The target is a type II toxin-antitoxin system HicB family antitoxin from Blautia obeum.

Target sequence: MNYCIVMKYSAKENCYIVTVPDLPGCMADGNTPNEAYENIKIVMEEYIETAHMEGRKIPEPSFGNEL

Starting minibinder sequence: SNDDNELLLILPDGEVKIARLVVVKEDDDVTLYVFQDEDGGFYIIKAPAGEDMDKGNPTKELSKDRAIEILRKYFGDDSEDAVEEIRRQ

The two are predicted to dock like this:
């Protein structure tokens, strides 16, 4: 998997929230870090498949960018 | 811990880092979110002003000096409060 994954705990939602910065709108949650991680892997696959089926370009991974 | 200022970073090679927010610095144009992992390494996420950190990607692991250099690049003399916070780490 080429994309950086960012996970944080949301006290408001009382769960772990995972986002993929390079894939806008690609997110998942879970009651534990492992659950949230497994969920985001599924969401990422669906996100990419849907983009391809709709003919949309997806961003290349940009993790490790120098500022 | 479940601190809202804490991140888990899963890097492309599968390495996992737990990082805590050290400082947020912004102007009218950009916001920099600076994190430090348990080994002392730094990470910066750049986002447009007013946007959450999910609008940017973390850098590779940075030394303290490099993180300071980046803050000075984007904020010039206005960076010094954030620089002082980083030096305390």
């Amino acid at each position: 998997m080429n994309y950086c994954i960012v996970m944080k705990y949301s006290a408001k939602e009382n769960c772990y929230i995972v986002t993929v910065p390079d894939l806008p709108g690609c997110m998942a949650d879970g009651n534990t870090p492992n659950e949230a991680y497994e969920n985001i892997k599924i969401v990422m696959e669906e996100y990419i498949e849907t983009a391809h089926m709709e003919g949309r370009k997806i961003p290349e991974p940009s993790f490790g960018n120098e500022l | 811990s479940n601190d809202d200022n804490e991140l888990l970073l899963i890097l492309p090679d599968g390495e996992v880092k737990i990082a805590r927010l050290v400082v947020v610095k912004e102007d009218d144009d950009v916001t920099l979110y600076v994190f430090q992992d348990e080994d002392g390494g730094f990470y910066i996420i750049k986002a447009p002003a007013g946007e959450d950190m999910d609008k940017g990607n973390p850098t590779k692991e940075l030394s303290k000096d490099r993180a300071i250099e980046i803050l000075r690049k984007y904020f010039g003399d206005d960076s010094e409060d954030a620089v002082e916070e980083i030096r305390r780490q």

All structures and binding effects described here are model predictions, so experiments might show something different.

The first trial makes the change T59S in the binder, and the modelled interaction stays about as strong. Thr59, in a binder loop, rests against target Leu67, whereas serine only grazes target Phe63, Gly64 and Leu67. Serine keeps the hydroxyl but lacks the methyl group, which apparently contributes little. The starting design remains the incumbent, the best design so far and the basis for the next trial.

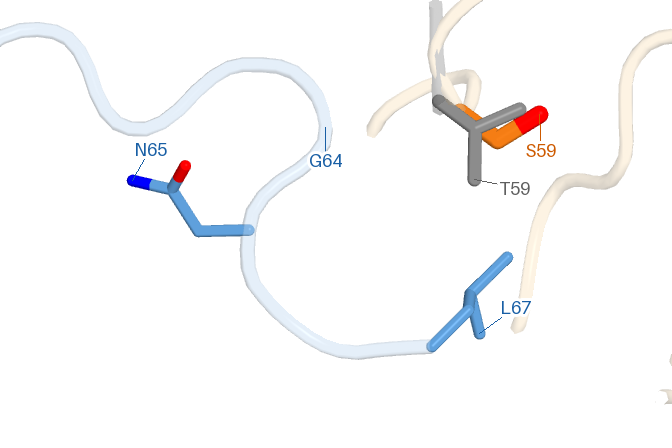
T59S beside target Gly64, Asn65 and Leu67, with the old side chain in gray, the new one in orange and target residues in blue. Each close-up shows one of several predicted models, with close polar atoms joined by dashes; only those that persist from model to model count as bonds in the text.

Trial 2 combines L7E, I10A and R66M, and the modelled interaction gets far weaker. In the incumbent's first strand, Leu7 touches target Val6, while Ile10 pairs its backbone with target Ile5 and lies against both Ile5 and Tyr37. Binder Arg66, in the helix, hydrogen-bonds to the backbone of target Leu67. The variant cannot be placed reliably on the target. Loss of hydrophobic surface along the strand is a plausible cause, though no change is isolated.

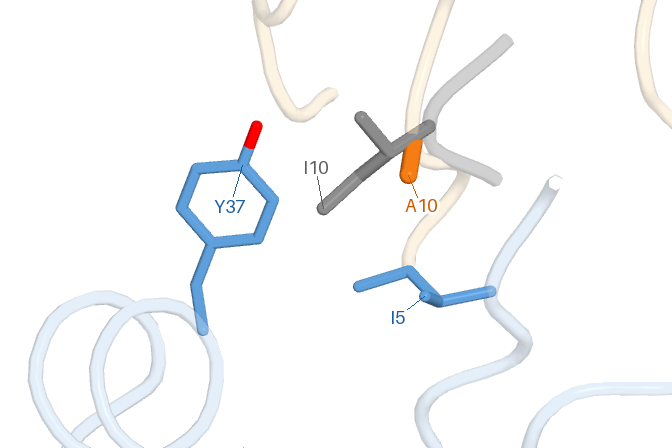
I10A with target Ile5 and Tyr37.

With L8P, P58R and R66Q, trial 3 greatly weakens the modelled interaction. Binder Leu8 normally shares a backbone hydrogen bond with target Met7, binder Pro58 meets target Cys4, and binder Arg66 reaches target Leu67. No dependable binding arrangement emerges for the variant. Proline has no amide hydrogen and fits poorly within strands, so it may disrupt the backbone pairing.

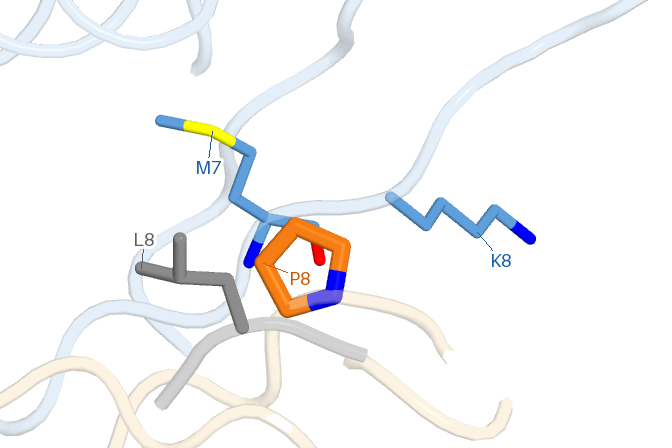
L8P near target Met7 and Lys8, with the variant laid onto the incumbent's pose.

Trial 4 introduces L8P, P12D and T59L, giving a much weaker modelled interaction. In the incumbent, Pro12 lies against target Asn2 and Phe63, and Thr59 against target Leu67; the variant's placement is again uncertain. The recurrence of L8P casts suspicion on proline in the strand, although a charged Asp12 in the binder could also be a poor neighbor for the target's aromatic ring.

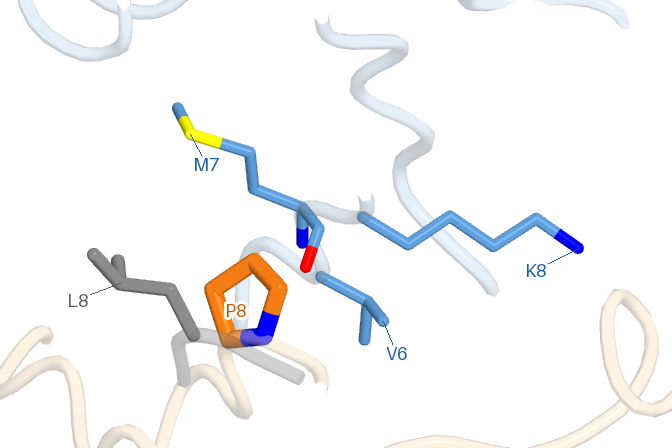
L8P superimposed on the incumbent's pose, with target Val6, Met7 and Lys8.

N2P, E6V and K73E make the modelled interaction weaker in trial 5. Binder position 2 loses its contact with target Tyr9, and position 6 stays at the fringe of target Met7 and Lys8. Binder Lys73 lies against target Leu67, but Glu73 does not, perhaps because its negative charge suits the target's acidic tail poorly. A new backbone hydrogen bond from binder Pro12 to target Asn2 does not appear to compensate.

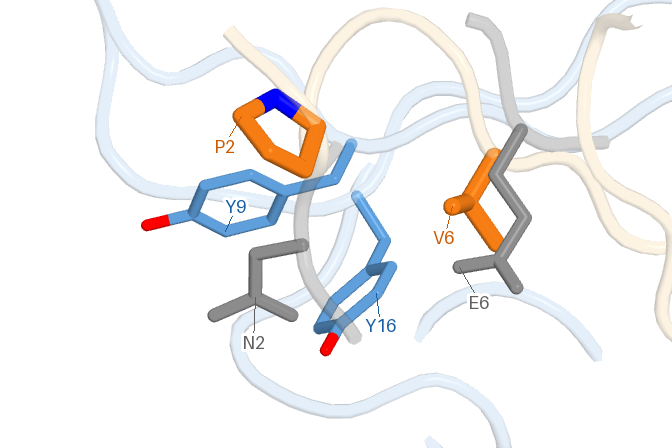
E6V and N2P with target Tyr9 and Tyr16.

Trial 6 makes the single change L8I, and the modelled interaction gets stronger. Like leucine, binder Ile8 hydrogen-bonds through its backbone to target Met7 and rests against that residue, so the contacts do not explain the gain. Isoleucine may combine a preference for strands with enough bulk to cover the methionine. This variant becomes the incumbent.

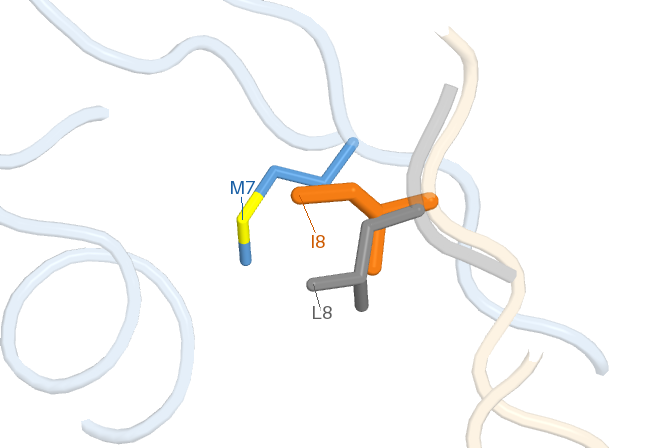
L8I beside target Met7.

In trial 7, D3Y, I10M and P58L weaken the modelled interaction. Binder Tyr3 touches target Tyr9 as Asp3 does, and binder Met10 retains the pairing with target Ile5 and the contact with Tyr37. The loop changes more: Pro58 of the incumbent sits against target Val6 and Phe63, whereas Leu58 meets target Pro21, which binder Asn57 no longer touches. The salt bridge from binder Asp52 to target Lys8 also disappears, suggesting that the loop settles less well.

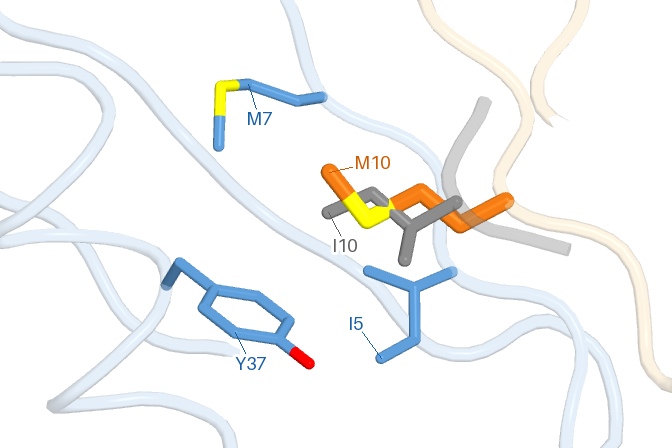
I10M with target Ile5, Met7 and Tyr37.

Trial 8 brings together L7M, P58A and K60E, and the modelled interaction comes out weaker. Binder Met7, like Leu7, only skims target Val6 and Met7. Binder Ala58 keeps target Phe63 but gives up Val6, while binder Glu60 adds Phe63 to the existing contact with target Gly64. Binder Met53 and Asn57 also let go of target Lys8 and Pro21, respectively. Removing the rigid proline may loosen the surrounding loop.

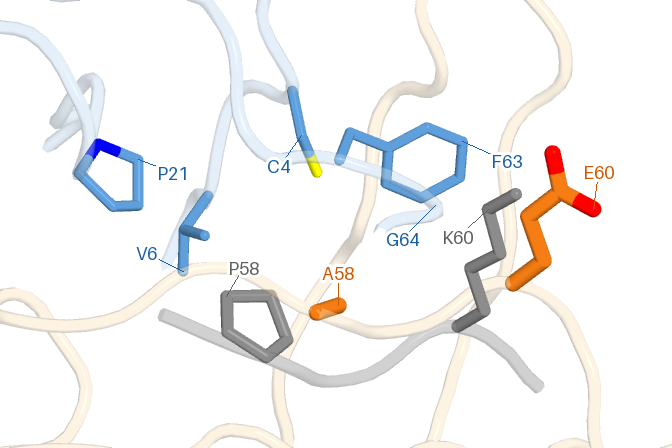
P58A and K60E among target Cys4, Val6, Pro21, Phe63 and Gly64.

R66K, in trial 9, leaves the modelled interaction essentially unchanged. Lysine keeps the positive charge but loses the arginine's hydrogen bond to the backbone of target Leu67, and binder Pro12 gains a contact with target Cys4. That hydrogen bond therefore seems dispensable or easily offset. The incumbent retains Arg66.

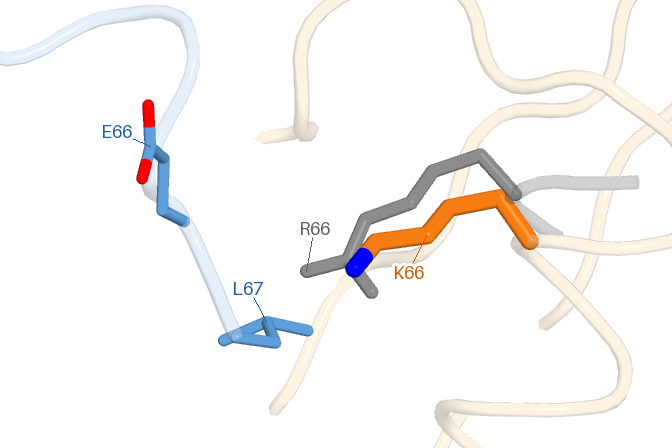
R66K near target Glu66 and Leu67.

Trial 10 applies I8V, N57F and R66I, with a weaker modelled interaction as the result. Binder Val8 preserves the contacts with target Met7, and binder Ile66 does not engage the target. Binder Phe57 still touches target Pro21 and forms a backbone hydrogen bond to target Asn65, but its ring cannot reproduce the asparagine's hydrogen bonds to target Asp22 and Ser62. Their loss is a likely contributor, as may be the smaller side chain at binder position 8.

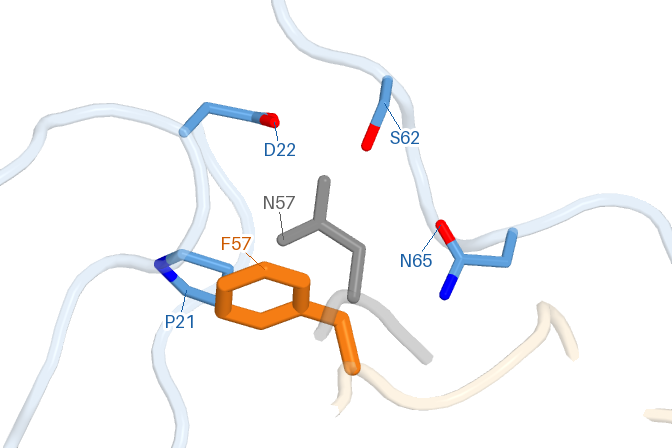
N57F with target Pro21, Asp22, Ser62 and Asn65.

Trial 11 tests L7E alone, and the modelled interaction weakens. Binder Leu7 lightly brushes target Val6 and Met7, whereas Glu7 lies against target Lys8 without forming a salt bridge. Binder Met53 meanwhile loses its own contact with that lysine. A carboxylate seems to suit this partly nonpolar site less well than leucine, even with a positive charge nearby.

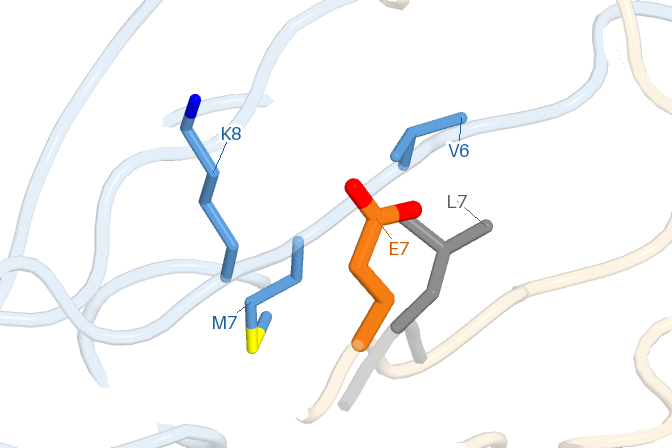
L7E beside target Val6, Met7 and Lys8.

After E6D in trial 12, the modelled interaction is about the same. The binder's glutamate just reaches target Lys8, and the shorter aspartate is similarly peripheral to target Met7 and Lys8. Binder Asp4 gains a contact with target Tyr9, and binder Pro12 a backbone hydrogen bond to target Asn2, without evident benefit. The change is not carried forward.

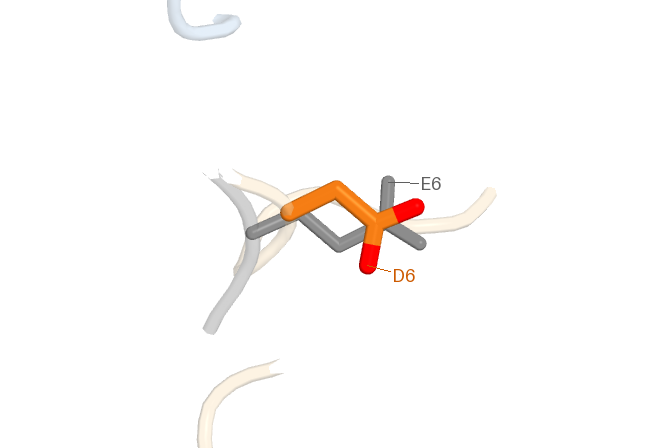
E6D, with no target residue close enough to be drawn.

Trial 13 combines N2P, D4E and M53P, and the modelled interaction gets far stronger. Neither Asn2 nor Asp4 of the incumbent holds a consistent contact. Now binder Pro2 lies against target Tyr9 and Tyr16, while binder Glu4 meets target Tyr9 and Ala11 and hydrogen-bonds to the Ala11 backbone. Proline rings often sit well on aromatic rings, and glutamate reaches farther than aspartate.

Binder Pro53 gives up the methionine's contact with target Lys8, but binder Leu7 takes up that lysine and binder Asn57 gains target Phe63. The gain cannot be assigned to one change, and since Pro2 makes no lasting contact in trial 5, its fit probably depends on the accompanying residues. All three changes enter the incumbent.

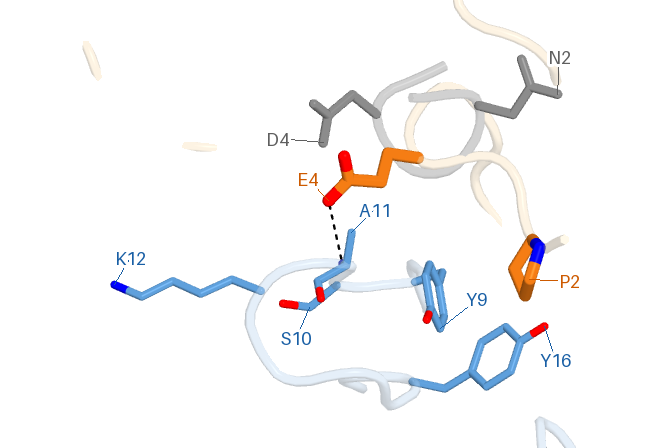
D4E and N2P with target Tyr9, Ser10, Ala11, Lys12 and Tyr16.

D52E, N57L and R66Y leave the modelled interaction much weaker in trial 14. Despite its identical charge, binder Glu52 loses the salt bridge that Asp52 makes with target Lys8. Binder Leu57 touches target Pro21 and Asn65 but forfeits the Phe63 contact and the hydrogen bonds to Asp22 and Ser62, while binder Tyr66 loses an already marginal contact with target Leu67. Binder Pro12 and Pro58 gain backbone hydrogen bonds, yet binder Leu7, Ile8 and Asp54 lose packing against target Lys8, Pro33 and Thr19, respectively. The loop's polar contacts may help position the wider interface.

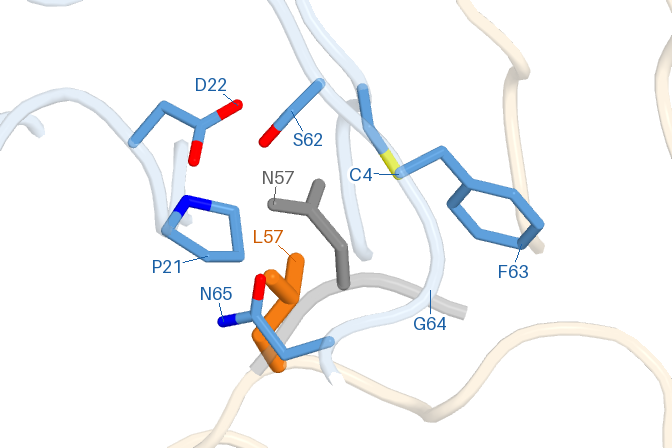
N57L amid target Cys4, Pro21, Asp22 and Ser62 through Asn65.

Trial 15 introduces E15T, D54L and K55S, which strengthen the modelled interaction. Binder Asp54 touches target Val6 and Thr19, with a backbone hydrogen bond to the latter. Leu54 keeps these and extends to target Met7, Lys8 and Ile17, although binder Leu7 loses its contact with Lys8. Binder position 15 stays off the interface, and Ser55 only brushes target Pro21. Covering a largely nonpolar patch with leucine instead of a charged group is the likeliest explanation, but it is not tested alone. The incumbent takes on all three changes.

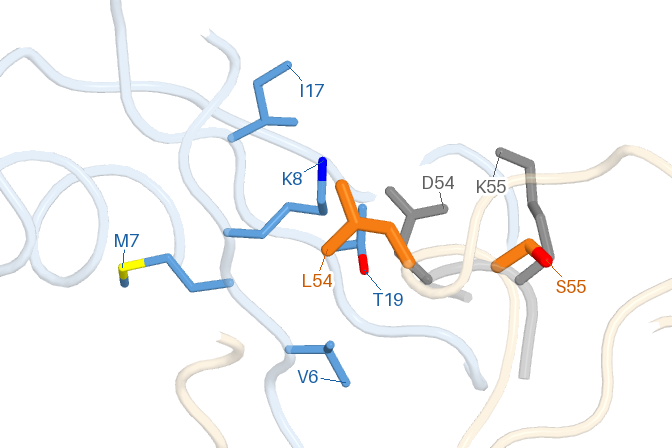
D54L and K55S with target Val6, Met7, Lys8, Ile17 and Thr19.

With V16I, Y33F and K60P in trial 16, the modelled interaction hardly changes. Binder positions 16 and 33, in the second and third strands, do not engage the target before or after. Binder Pro60 keeps the lysine's contact with target Gly64, but it and binder Asn57 both lose target Phe63. These losses appear tolerable, and the incumbent stands.

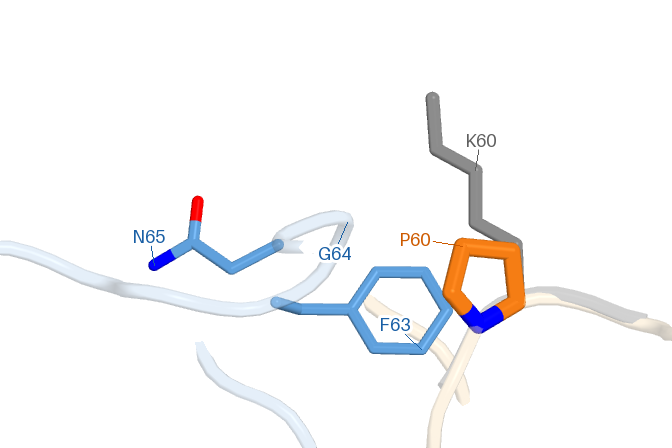
K60P beside target Phe63, Gly64 and Asn65.

Trial 17 makes the changes K46I, N57V and P58A, and the modelled interaction becomes far weaker. In the incumbent, Lys46 rests on target Leu67, Asn57 bonds to target Asp22 and Ser62 while touching Pro21 and Phe63, and Pro58 meets target Cys4 and Phe63. None of the replacements holds a contact, and the binder shifts. Its Glu4 and Leu7 pick up target Lys8, but its Ile8 leaves target Pro33 and its Leu11 and Pro12 leave target Phe63. The changes seem to release the grip on the target's tail.

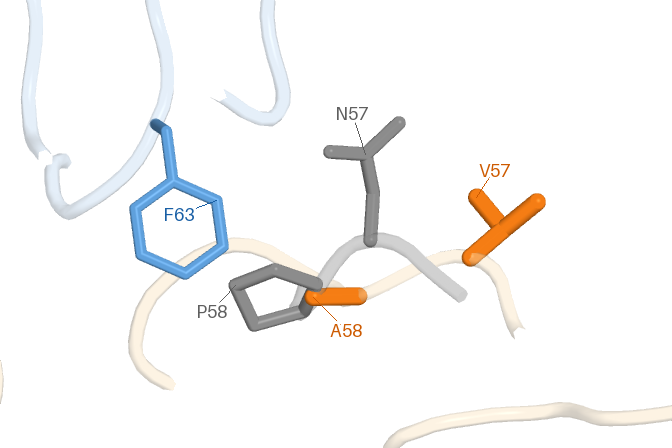
P58A and N57V near target Phe63, with the old binder laid onto the new pose.

V24P, in trial 18, makes the modelled interaction neither appreciably stronger nor weaker. Neither valine nor proline at this position in the binder's second strand contacts the target, which is consistent with the lack of effect. The change is not retained.

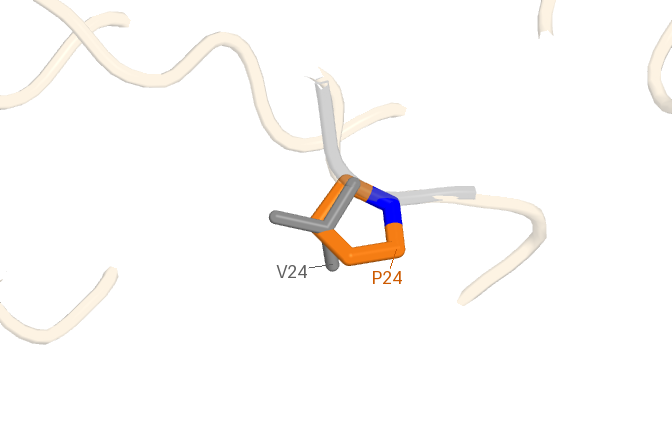
V24P, with every target residue too distant to be drawn.

The best design overall is the incumbent from trial 15, carrying N2P, D4E, L8I, E15T, M53P, D54L and K55S. Its modelled interaction is far stronger than that of the starting design, and its interface is predicted with confidence.

Final sequence: SPDENELILILPDGTVKIARLVVVKEDDDVTLYVFQDEDGGFYIIKAPAGEDPLSGNPTKELSKDRAIEILRKYFGDDSEDAVEEIRRQ

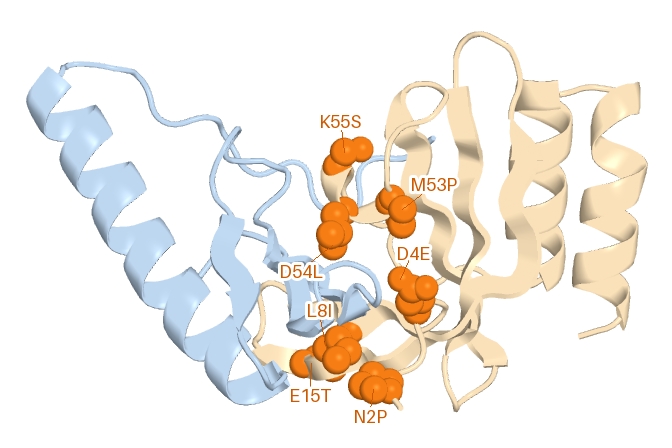
The whole final complex, with the target in pale blue, the binder in pale orange and side chains that differ from the start as orange spheres.

Against this target, the predictions favor a hydrophobic binder strand whose positions 8 and 10 pair with the backbone of target Met7 and Ile5. Isoleucine suits both, and L8I is the only gain traced to a single change. Ahead of the strand, binder Pro2 and Glu4 are favored in combination, engaging target Tyr9, Ala11 and Tyr16. In the binder's long loop, the preferred pattern is a short acid at 52 for target Lys8, leucine at 54 for the patch around target Val6 and Ile17, asparagine at 57 for target Asp22 and Ser62, and proline at 58 beside target Cys4 and Phe63. Binder Ile44, Lys46, Thr59, Ile70, Lys73 and Tyr74 supply nonpolar surface around target Leu67.

The predictions disfavor glutamate at binder position 7. On the less direct evidence of combined changes, they also disfavor proline at 8, alanine at 10, hydrophobic residues at 57, replacement of Pro58 and charge reversal at 73. Conservative changes at binder positions 6, 59 and 66 are tolerated but bring no predicted gain.